# Nanobody variants against a DUF2283 domain-containing protein

A phenylalanine, contacted through both its backbone and its ring, marked the site where a nanobody was modelled on the DUF2283 domain-containing protein from Chloroflexota. All structures and binding effects were computed, not measured, and may be mistaken.

Target sequence: MWFATRTRRWSHPWLGRSDMARATYDPDADILYVMLRDGEKIERQTFLDDLRVIDHSATGVVVGVEFMCASEGVDLGDVPFARQVEDLIGRSGHSFRILV

Starting nanobody: EVQLVESGGGVVQPGGSLRLSCAASGFTFSIYIMYWYRQAAGIERELIASISRRGRAKYVDSVKGRFTISRDNSENTMYLQMNSLRAEDTGLYYCAKLNIRPGEIVDVGDVTFYWGQGTLVTVSS

The two are predicted to dock like this:
Amino acid sequence: MWFATRTRRWSHPWLGRSDMARATYDPDADILYVMLRDGEKIERQTFLDDLRVIDHSATGVVVGVEFMCASEGVDLGDVPFARQVEDLIGRSGHSFRILV
Amino acid sequence: EVQLVESGGGVVQPGGSLRLSCAASGFTFSIYIMYWYRQAAGIERELIASISRRGRAKYVDSVKGRFTISRDNSENTMYLQMNSLRAEDTGLYYCAKLNIRPGEIVDVGDVTFYWGQGTLVTVSS
């Protein structure tokens, strides 16, 4: 049974408002989501571990990156587009400790 | 083989306490986020608490202040201390982890949790 709709899906309301990349944070879930491509459906996911998930389109394009437990540090090791991801996190309006 | 075995469920009066355990084996427990879910009759399983690798807990509002999740990585065990139990806490309690391997690529919708068999908690007057 799949329960991703509760804590792991960043699929819906805020995606329809912008064609720009952005980072959003859910403090109740402690999940930081970095959207790299607006308007693309997530079809596949690469789990670097259970804290860091890379979202891909059907064609393999990286759409976004999900960080669980973000208040405990955000590890950018092996994250694609890490410089862009870090910049977006810095502009999110929230402060995170970046781990390398 | 991954195994999650819940224990400590039972029958208790409203206001009472129970301590649940989740014994884990077959994976490196210390590097996973662990979860407690519960399921009342006729309702979907609901997340109630999670605990990070470093022991930081998160709770849904309905259990905050009454339940305490903890873990002992040296014992490969997670716990749920449940105090001030209410009738609405009755249900089957599951521990869970993501059913993934590091570096794995999965289709969206194919990501699952690995679940224990559950331990029953009944709060009745």
């Amino acid at each position: 049974m799949w329960f991703a709709t509760r804590t792991r899906r960043w699929s819906h309301p805020w995606l329809g408002r912008s064609d720009m990349a952005r980072a959003t944070y859910d403090p109740d879930a402690d999940i930081l989501y970095v959207m790299l491509r607006d308007g693309e459906k997530i079809e596949r996911q690469t789990f670097l571990d259970d804290l860091r998930v890379i979202d891909h389109s059907a064609t393999g394009v990286v759409v976004g990156v999900e960080f669980m437990c973000a208040s405990e540090g955000v590890d950018l090791g092996d994250v694609p587009f890490a410089r862009q991801v870090e910049d977006l996190i810095g502009r999110s309006g929230h402060s995170f400790r970046i781990l390398v | 083989e991954v195994q999650l075995v819940e224990s400590g469920g039972g029958v208790v009066q409203p206001g009472g306490s129970l301590r649940l355990s989740c014994a884990a084996s077959g994976f490196t427990f210390s590097i996973y986020i662990m979860y407690w879910y519960r399921q009342a009759a006729g309702i979907e399983r609901e997340l109630i608490a999670s605990i990070s690798r470093r022991g930081r807990a998160k709770y849904v509002d309905s259990v905050k202040g009454r339940f305490t999740i903890s873990r002992d990585n040296s014992e490969n065990t997670m716990y749920l201390q449940m105090n001030s139990l209410r009738a609405e806490d009755t249900g089957l309690y599951y521990c869970a982890k993501l059913n993934i391997r590091p570096g794995e690529i999965v289709d969206v919708g194919d990501v699952t949790f690995y679940w224990g068999q559950g331990t029953l908690v009944t709060v009745s007057s």

Numbering was sequential along each chain and followed no antibody scheme. Initially, the binder's CDR3 paired backbone to backbone with the target strand at E43, Q45 and F47, while CDR1 and CDR2 met target loop residues D50, L51, C69 and E72. Each candidate made one change to the baseline, the best binder so far, and was compared with it.

(1) Predicted affinity for the G103V variant went down. In CDR3, G103 had formed a backbone hydrogen bond with target F47, and with valine the binder could not be placed reliably. The loop may have needed glycine's flexibility to reach the strand.

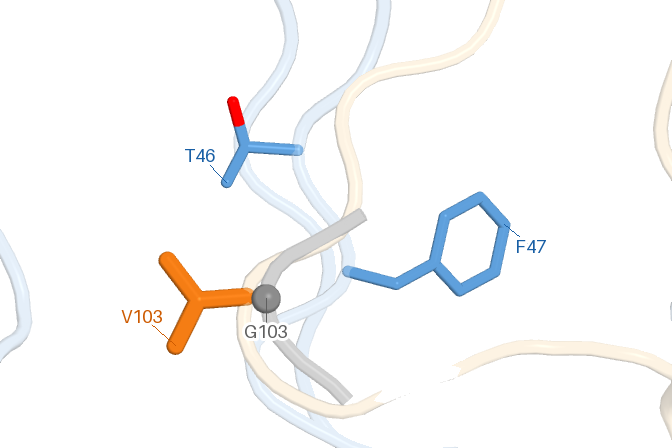
G103V near target T46 and F47, with the old side chain in gray, the new one in orange and target residues in blue. The close-ups each come from a single predicted structure, whose polar contacts are dashed; the text follows the consensus of the predictions, so the two can differ.

(2) Following Y35S, the binder was predicted to bind more weakly. Y35, near CDR1, had no consistent target contact, yet serine left the complex poorly defined. The aromatic ring perhaps supported the binder's own loops.

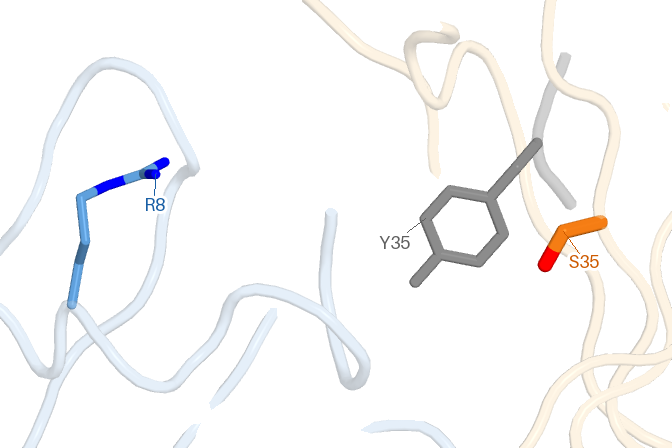
Y35S with target R8.

(3) I105T was likely an improvement and became the baseline. Threonine kept this CDR3 position against target R44 and T46 and added a hydrogen bond to T46, although binder I33 stopped packing against target D50. Threonine probably suited these polar neighbours by adding a hydroxyl while keeping a strand-favoring, β-branched shape.

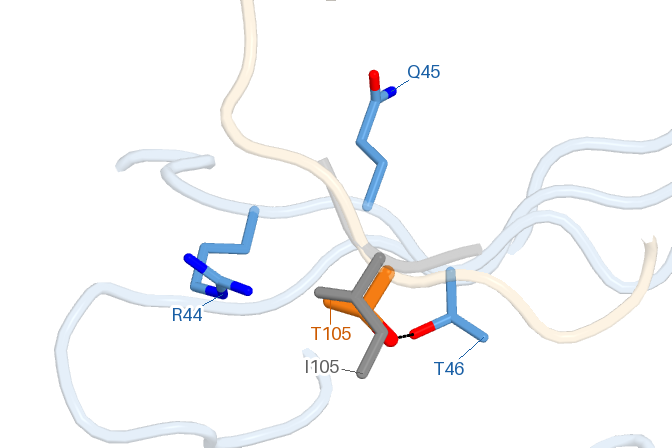
I105T with target R44, Q45 and T46.

(4) Variant T105L was predicted to be affinity-lowering. Leucine lay against target R44, Q45 and H56 but gave up T46, and the backbone bond from binder E104 to target F47 disappeared. The new packing apparently could not replace those hydrogen bonds.

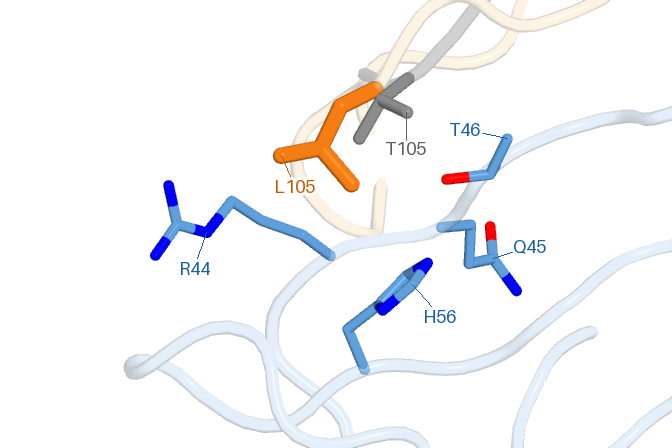
T105L among target R44, Q45, T46 and H56.

(5) Under I33N, modelled binding was worse. Asparagine in CDR1 kept the backbone hydrogen bond to target D50 and added another bond to that residue, but lost isoleucine's contacts with target L51 and C69. Covering that nonpolar patch seemed to matter more.

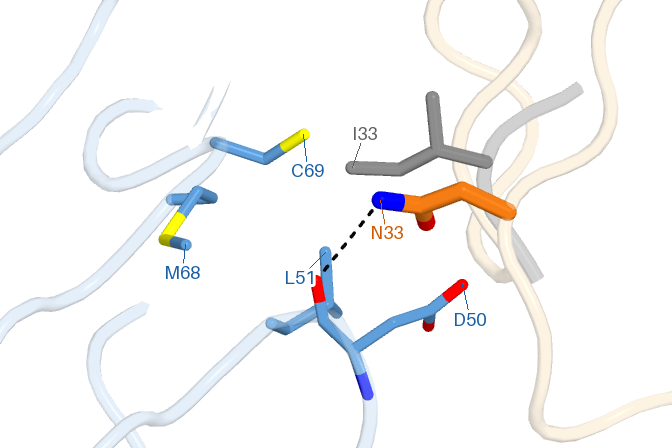
I33N with target D50, L51, M68 and C69.

(6) Predicted affinity for E104V stayed about the same, and the baseline was kept. The backbone bond from this CDR3 position to target F47 gave way to glancing contact with Q45, T46 and F47. Binder T105 and V106 also lost packing against target T46 and F47, respectively. These losses did not explain the neutral result.

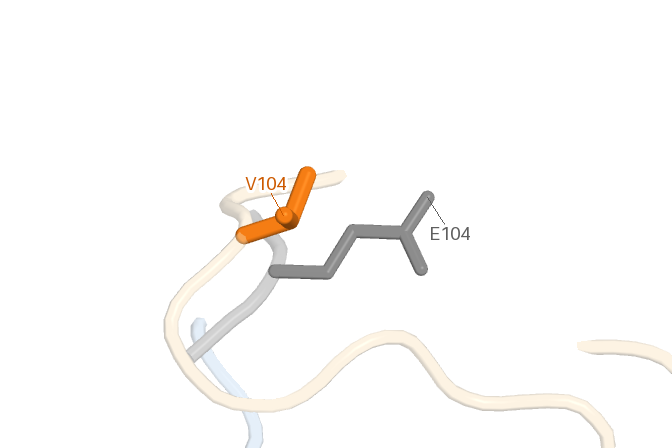
E104V, with no target residue close enough to be drawn.

(7) Following D107P, the binder was expected to bind more strongly, and the change was carried forward. Proline gave up a salt bridge to target R44 and only grazed E43 and R44. Elsewhere, binder I33 regained packing against target D50, and binder R53 formed a salt bridge with target D49. Proline may have stiffened CDR3 in a shape that seated the other loops better.

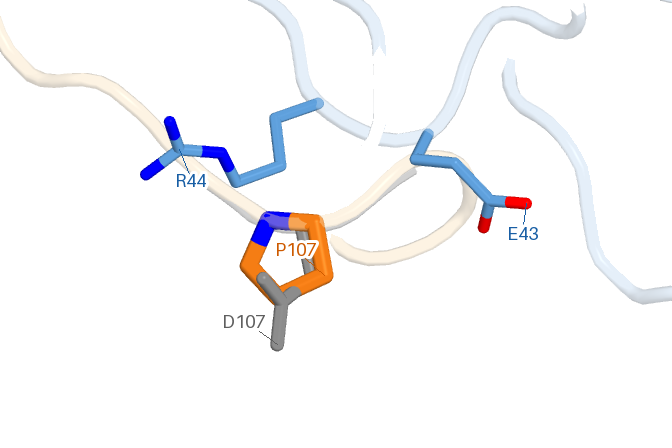
D107P beside target E43 and R44.

(8) P107L was likely a large setback. Leucine packed against target R44, but the binder shifted: its framework L47 met target W2, and its Y32 left target D50. This suggested that backbone restraint counted for more here than direct contact.

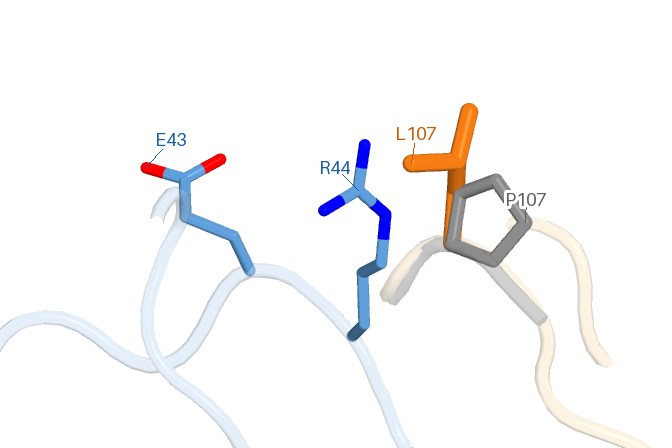
P107L beside target E43 and R44.

(9) Variant R54E was predicted to be strongly affinity-lowering. In CDR2, R54 had rested against target E72, close to the like charge of target R97. Glutamate removed that potential repulsion but found no stable partner. The binder moved, and its Y32, I33 and R53 lost packing against target D50, C69 and L51, respectively.

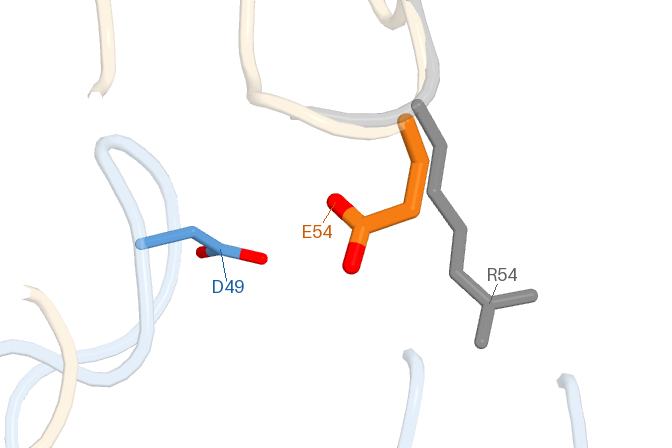
R54E near target D49, with the old binder laid onto the new pose.

(10) Under G109D, computed binding was worse. This CDR3 glycine had brushed target R8, whereas aspartate made no lasting contact. New contacts from binder R56 to target D30 and from the binder T105 backbone to target R44 did not compensate, perhaps because the loop favored glycine's backbone freedom.

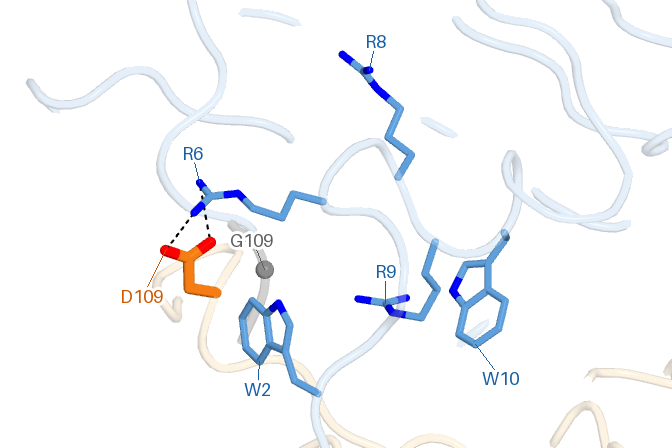
G109D with target W2, R6, R8, R9 and W10.

(11) Predicted affinity for R54H fell sharply. Histidine also lost target E72, and the binder shifted, bringing its L47 and K58 against target W2 while CDR1 lost packing against target D50 and C69. Both replacements therefore suggested that arginine's reach and positive charge near E72 helped orient the binder.

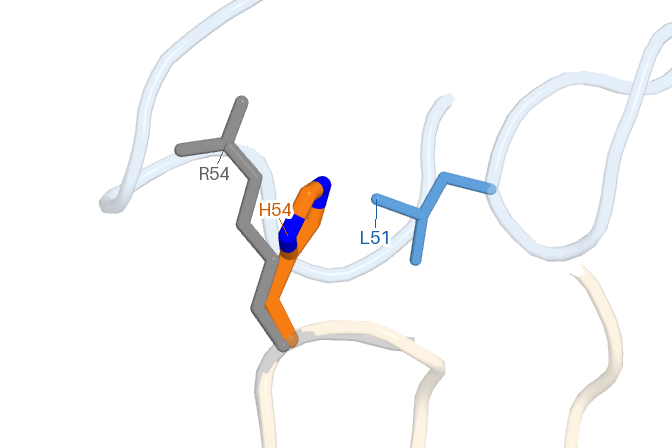
R54H near target L51, with the old binder laid onto the new pose.

(12) Following R53Y, the binder was predicted to bind far more weakly. This CDR2 arginine had formed a salt bridge with target D49 and packed against L51. Tyrosine lay against target D49 and D50, where a neutral ring was presumably a poor match for two carboxylates.

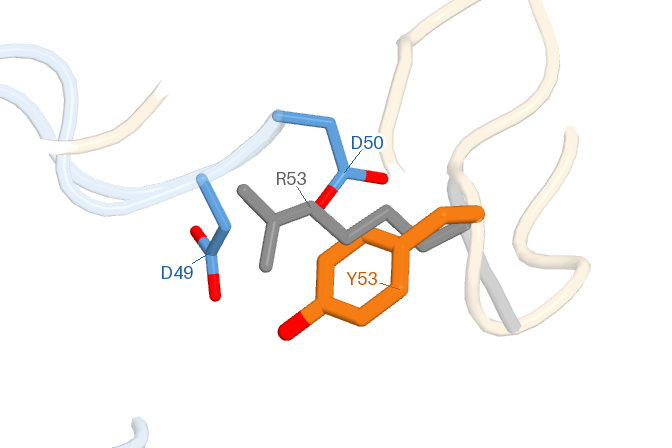
R53Y near target D49 and D50, with the old binder laid onto the new pose.

(13) T105L, now on the baseline containing P107, was likely a major setback. Threonine had contacted target R44, Q45 and T46 and hydrogen-bonded to T46, whereas leucine yielded no dependable arrangement of the complex. As in candidate 4, the small, polar side chain appeared to fit better.

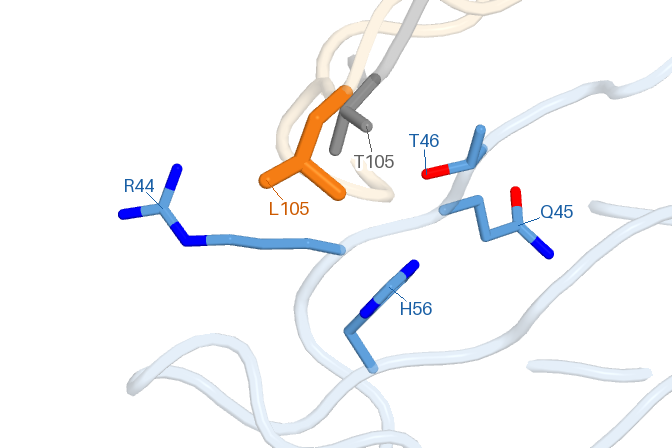
T105L among target R44, Q45, T46 and H56.

(14) Variant F113M was computed to be affinity-lowering. Neither side chain at this CDR3 position touched the target consistently, so the contacts offered no explanation. The ring may have braced the loop internally.

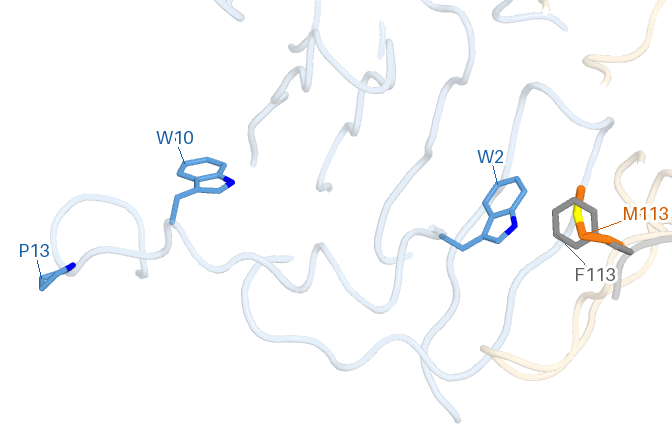
F113M with target W2, W10 and P13.

(15) Under I33N, repeated with P107 present, predicted binding was far worse. Asparagine hydrogen-bonded to target D50 but again lost L51 and C69. The binder also shifted, breaking the hydrogen bond from its S52 to target E72 and the packing of its Y32 and R53 against target D50 and L51. Isoleucine plausibly anchored both CDR1 and CDR2.

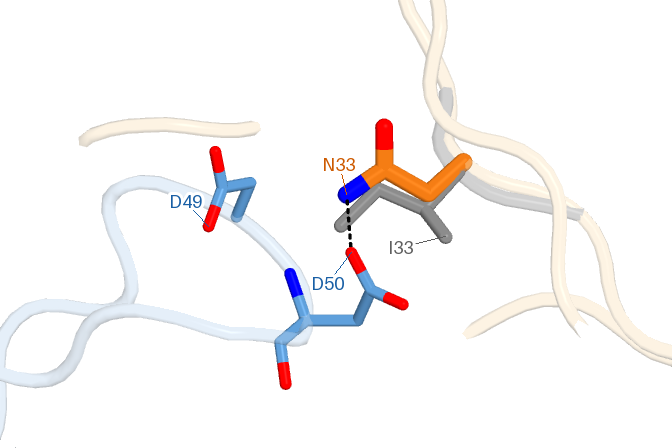
I33N near target D49 and D50, with the old binder laid onto the new pose.

(16) Predicted affinity for V106I went up, and this variant became the baseline. Isoleucine preserved the CDR3 backbone bond to target Q45 and the packing against F47, although binder V108 lost contact with target R44. No new partner appeared, but the extra carbon may have covered the F47 ring more fully.

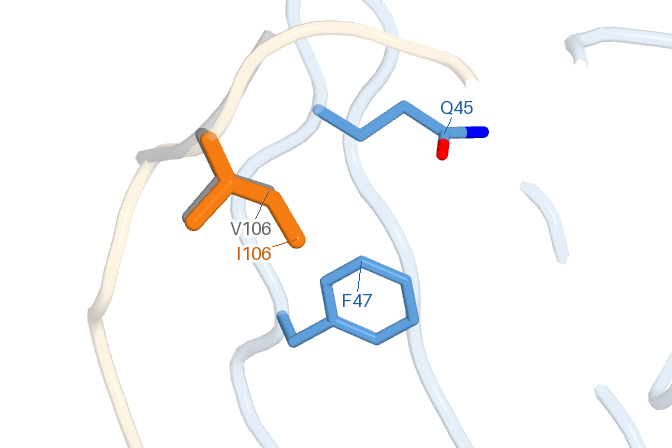
V106I beside target Q45 and F47.

(17) Following I106A, the binder was expected to bind far more weakly. Isoleucine had engaged target Q45 and F47, but with alanine no reliable binding geometry emerged. A methyl group was probably too small to cover the ring, and alanine favors strands less.

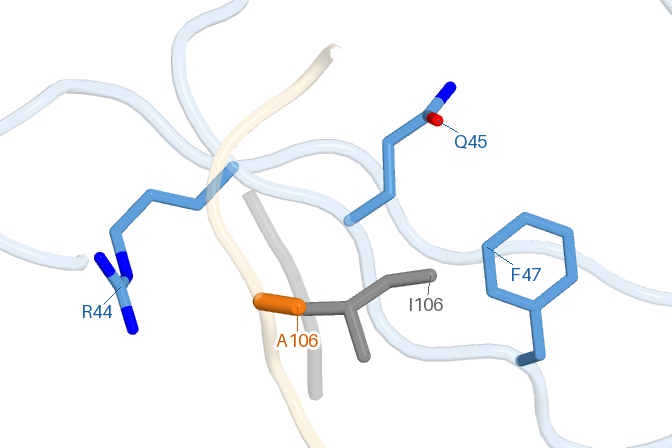
I106A with target R44, Q45 and F47.

(18) I106D was likely a large setback. The contacts with target Q45 and F47 again gave way to an uncertain placement. Aspartate would have set a charge against the nonpolar ring and may also have disturbed strand pairing.

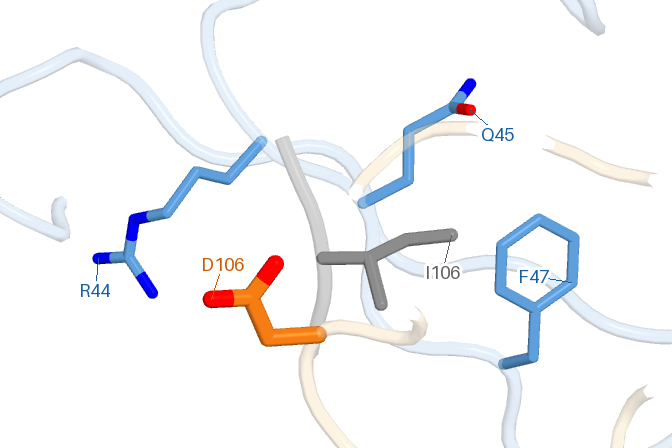
I106D with target R44, Q45 and F47.

The best design overall was candidate 16, I105T/V106I/D107P. It was predicted to bind far better than the starting nanobody, and its interface was modelled with confidence.

Final nanobody: EVQLVESGGGVVQPGGSLRLSCAASGFTFSIYIMYWYRQAAGIERELIASISRRGRAKYVDSVKGRFTISRDNSENTMYLQMNSLRAEDTGLYYCAKLNIRPGETIPVGDVTFYWGQGTLVTVSS

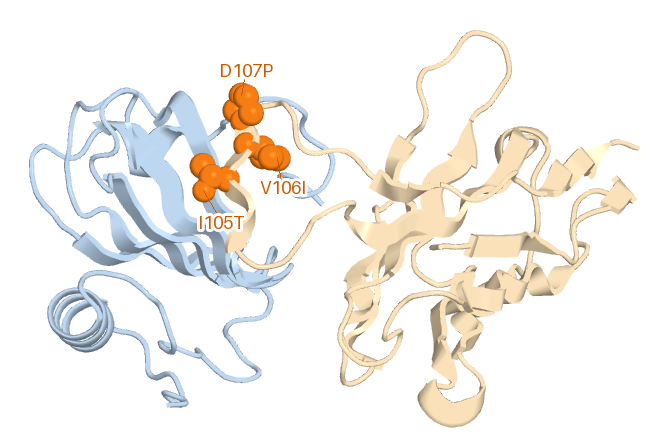
The final complex, with the target in pale blue, the binder in pale orange and side chains that differ from the start as orange spheres.

The predictions favored a binder whose CDR3 paired with the target strand, using the backbones of positions 103, 104, 106 and 108 to meet target F47, Q45 and E43. Along that stretch they preferred glycine at 103, threonine at 105 to bond with target T46, isoleucine at 106 and proline at 107, while 104 tolerated valine. Binder L98, I100 and V111 joined I106 in a hydrophobic cluster around target F47. At the target's loops, they favored hydrophobic I33 in the binder against target L51 and C69, and arginines at binder positions 53 and 54 facing acidic target D49, D50 and E72.

The predictions disfavored a small or charged residue at binder position 106, leucine at 105 or 107, asparagine at 33, and replacement of either arginine. They also favored keeping binder Y35, G109 and F113, where having little target contact did not make a residue safe to change.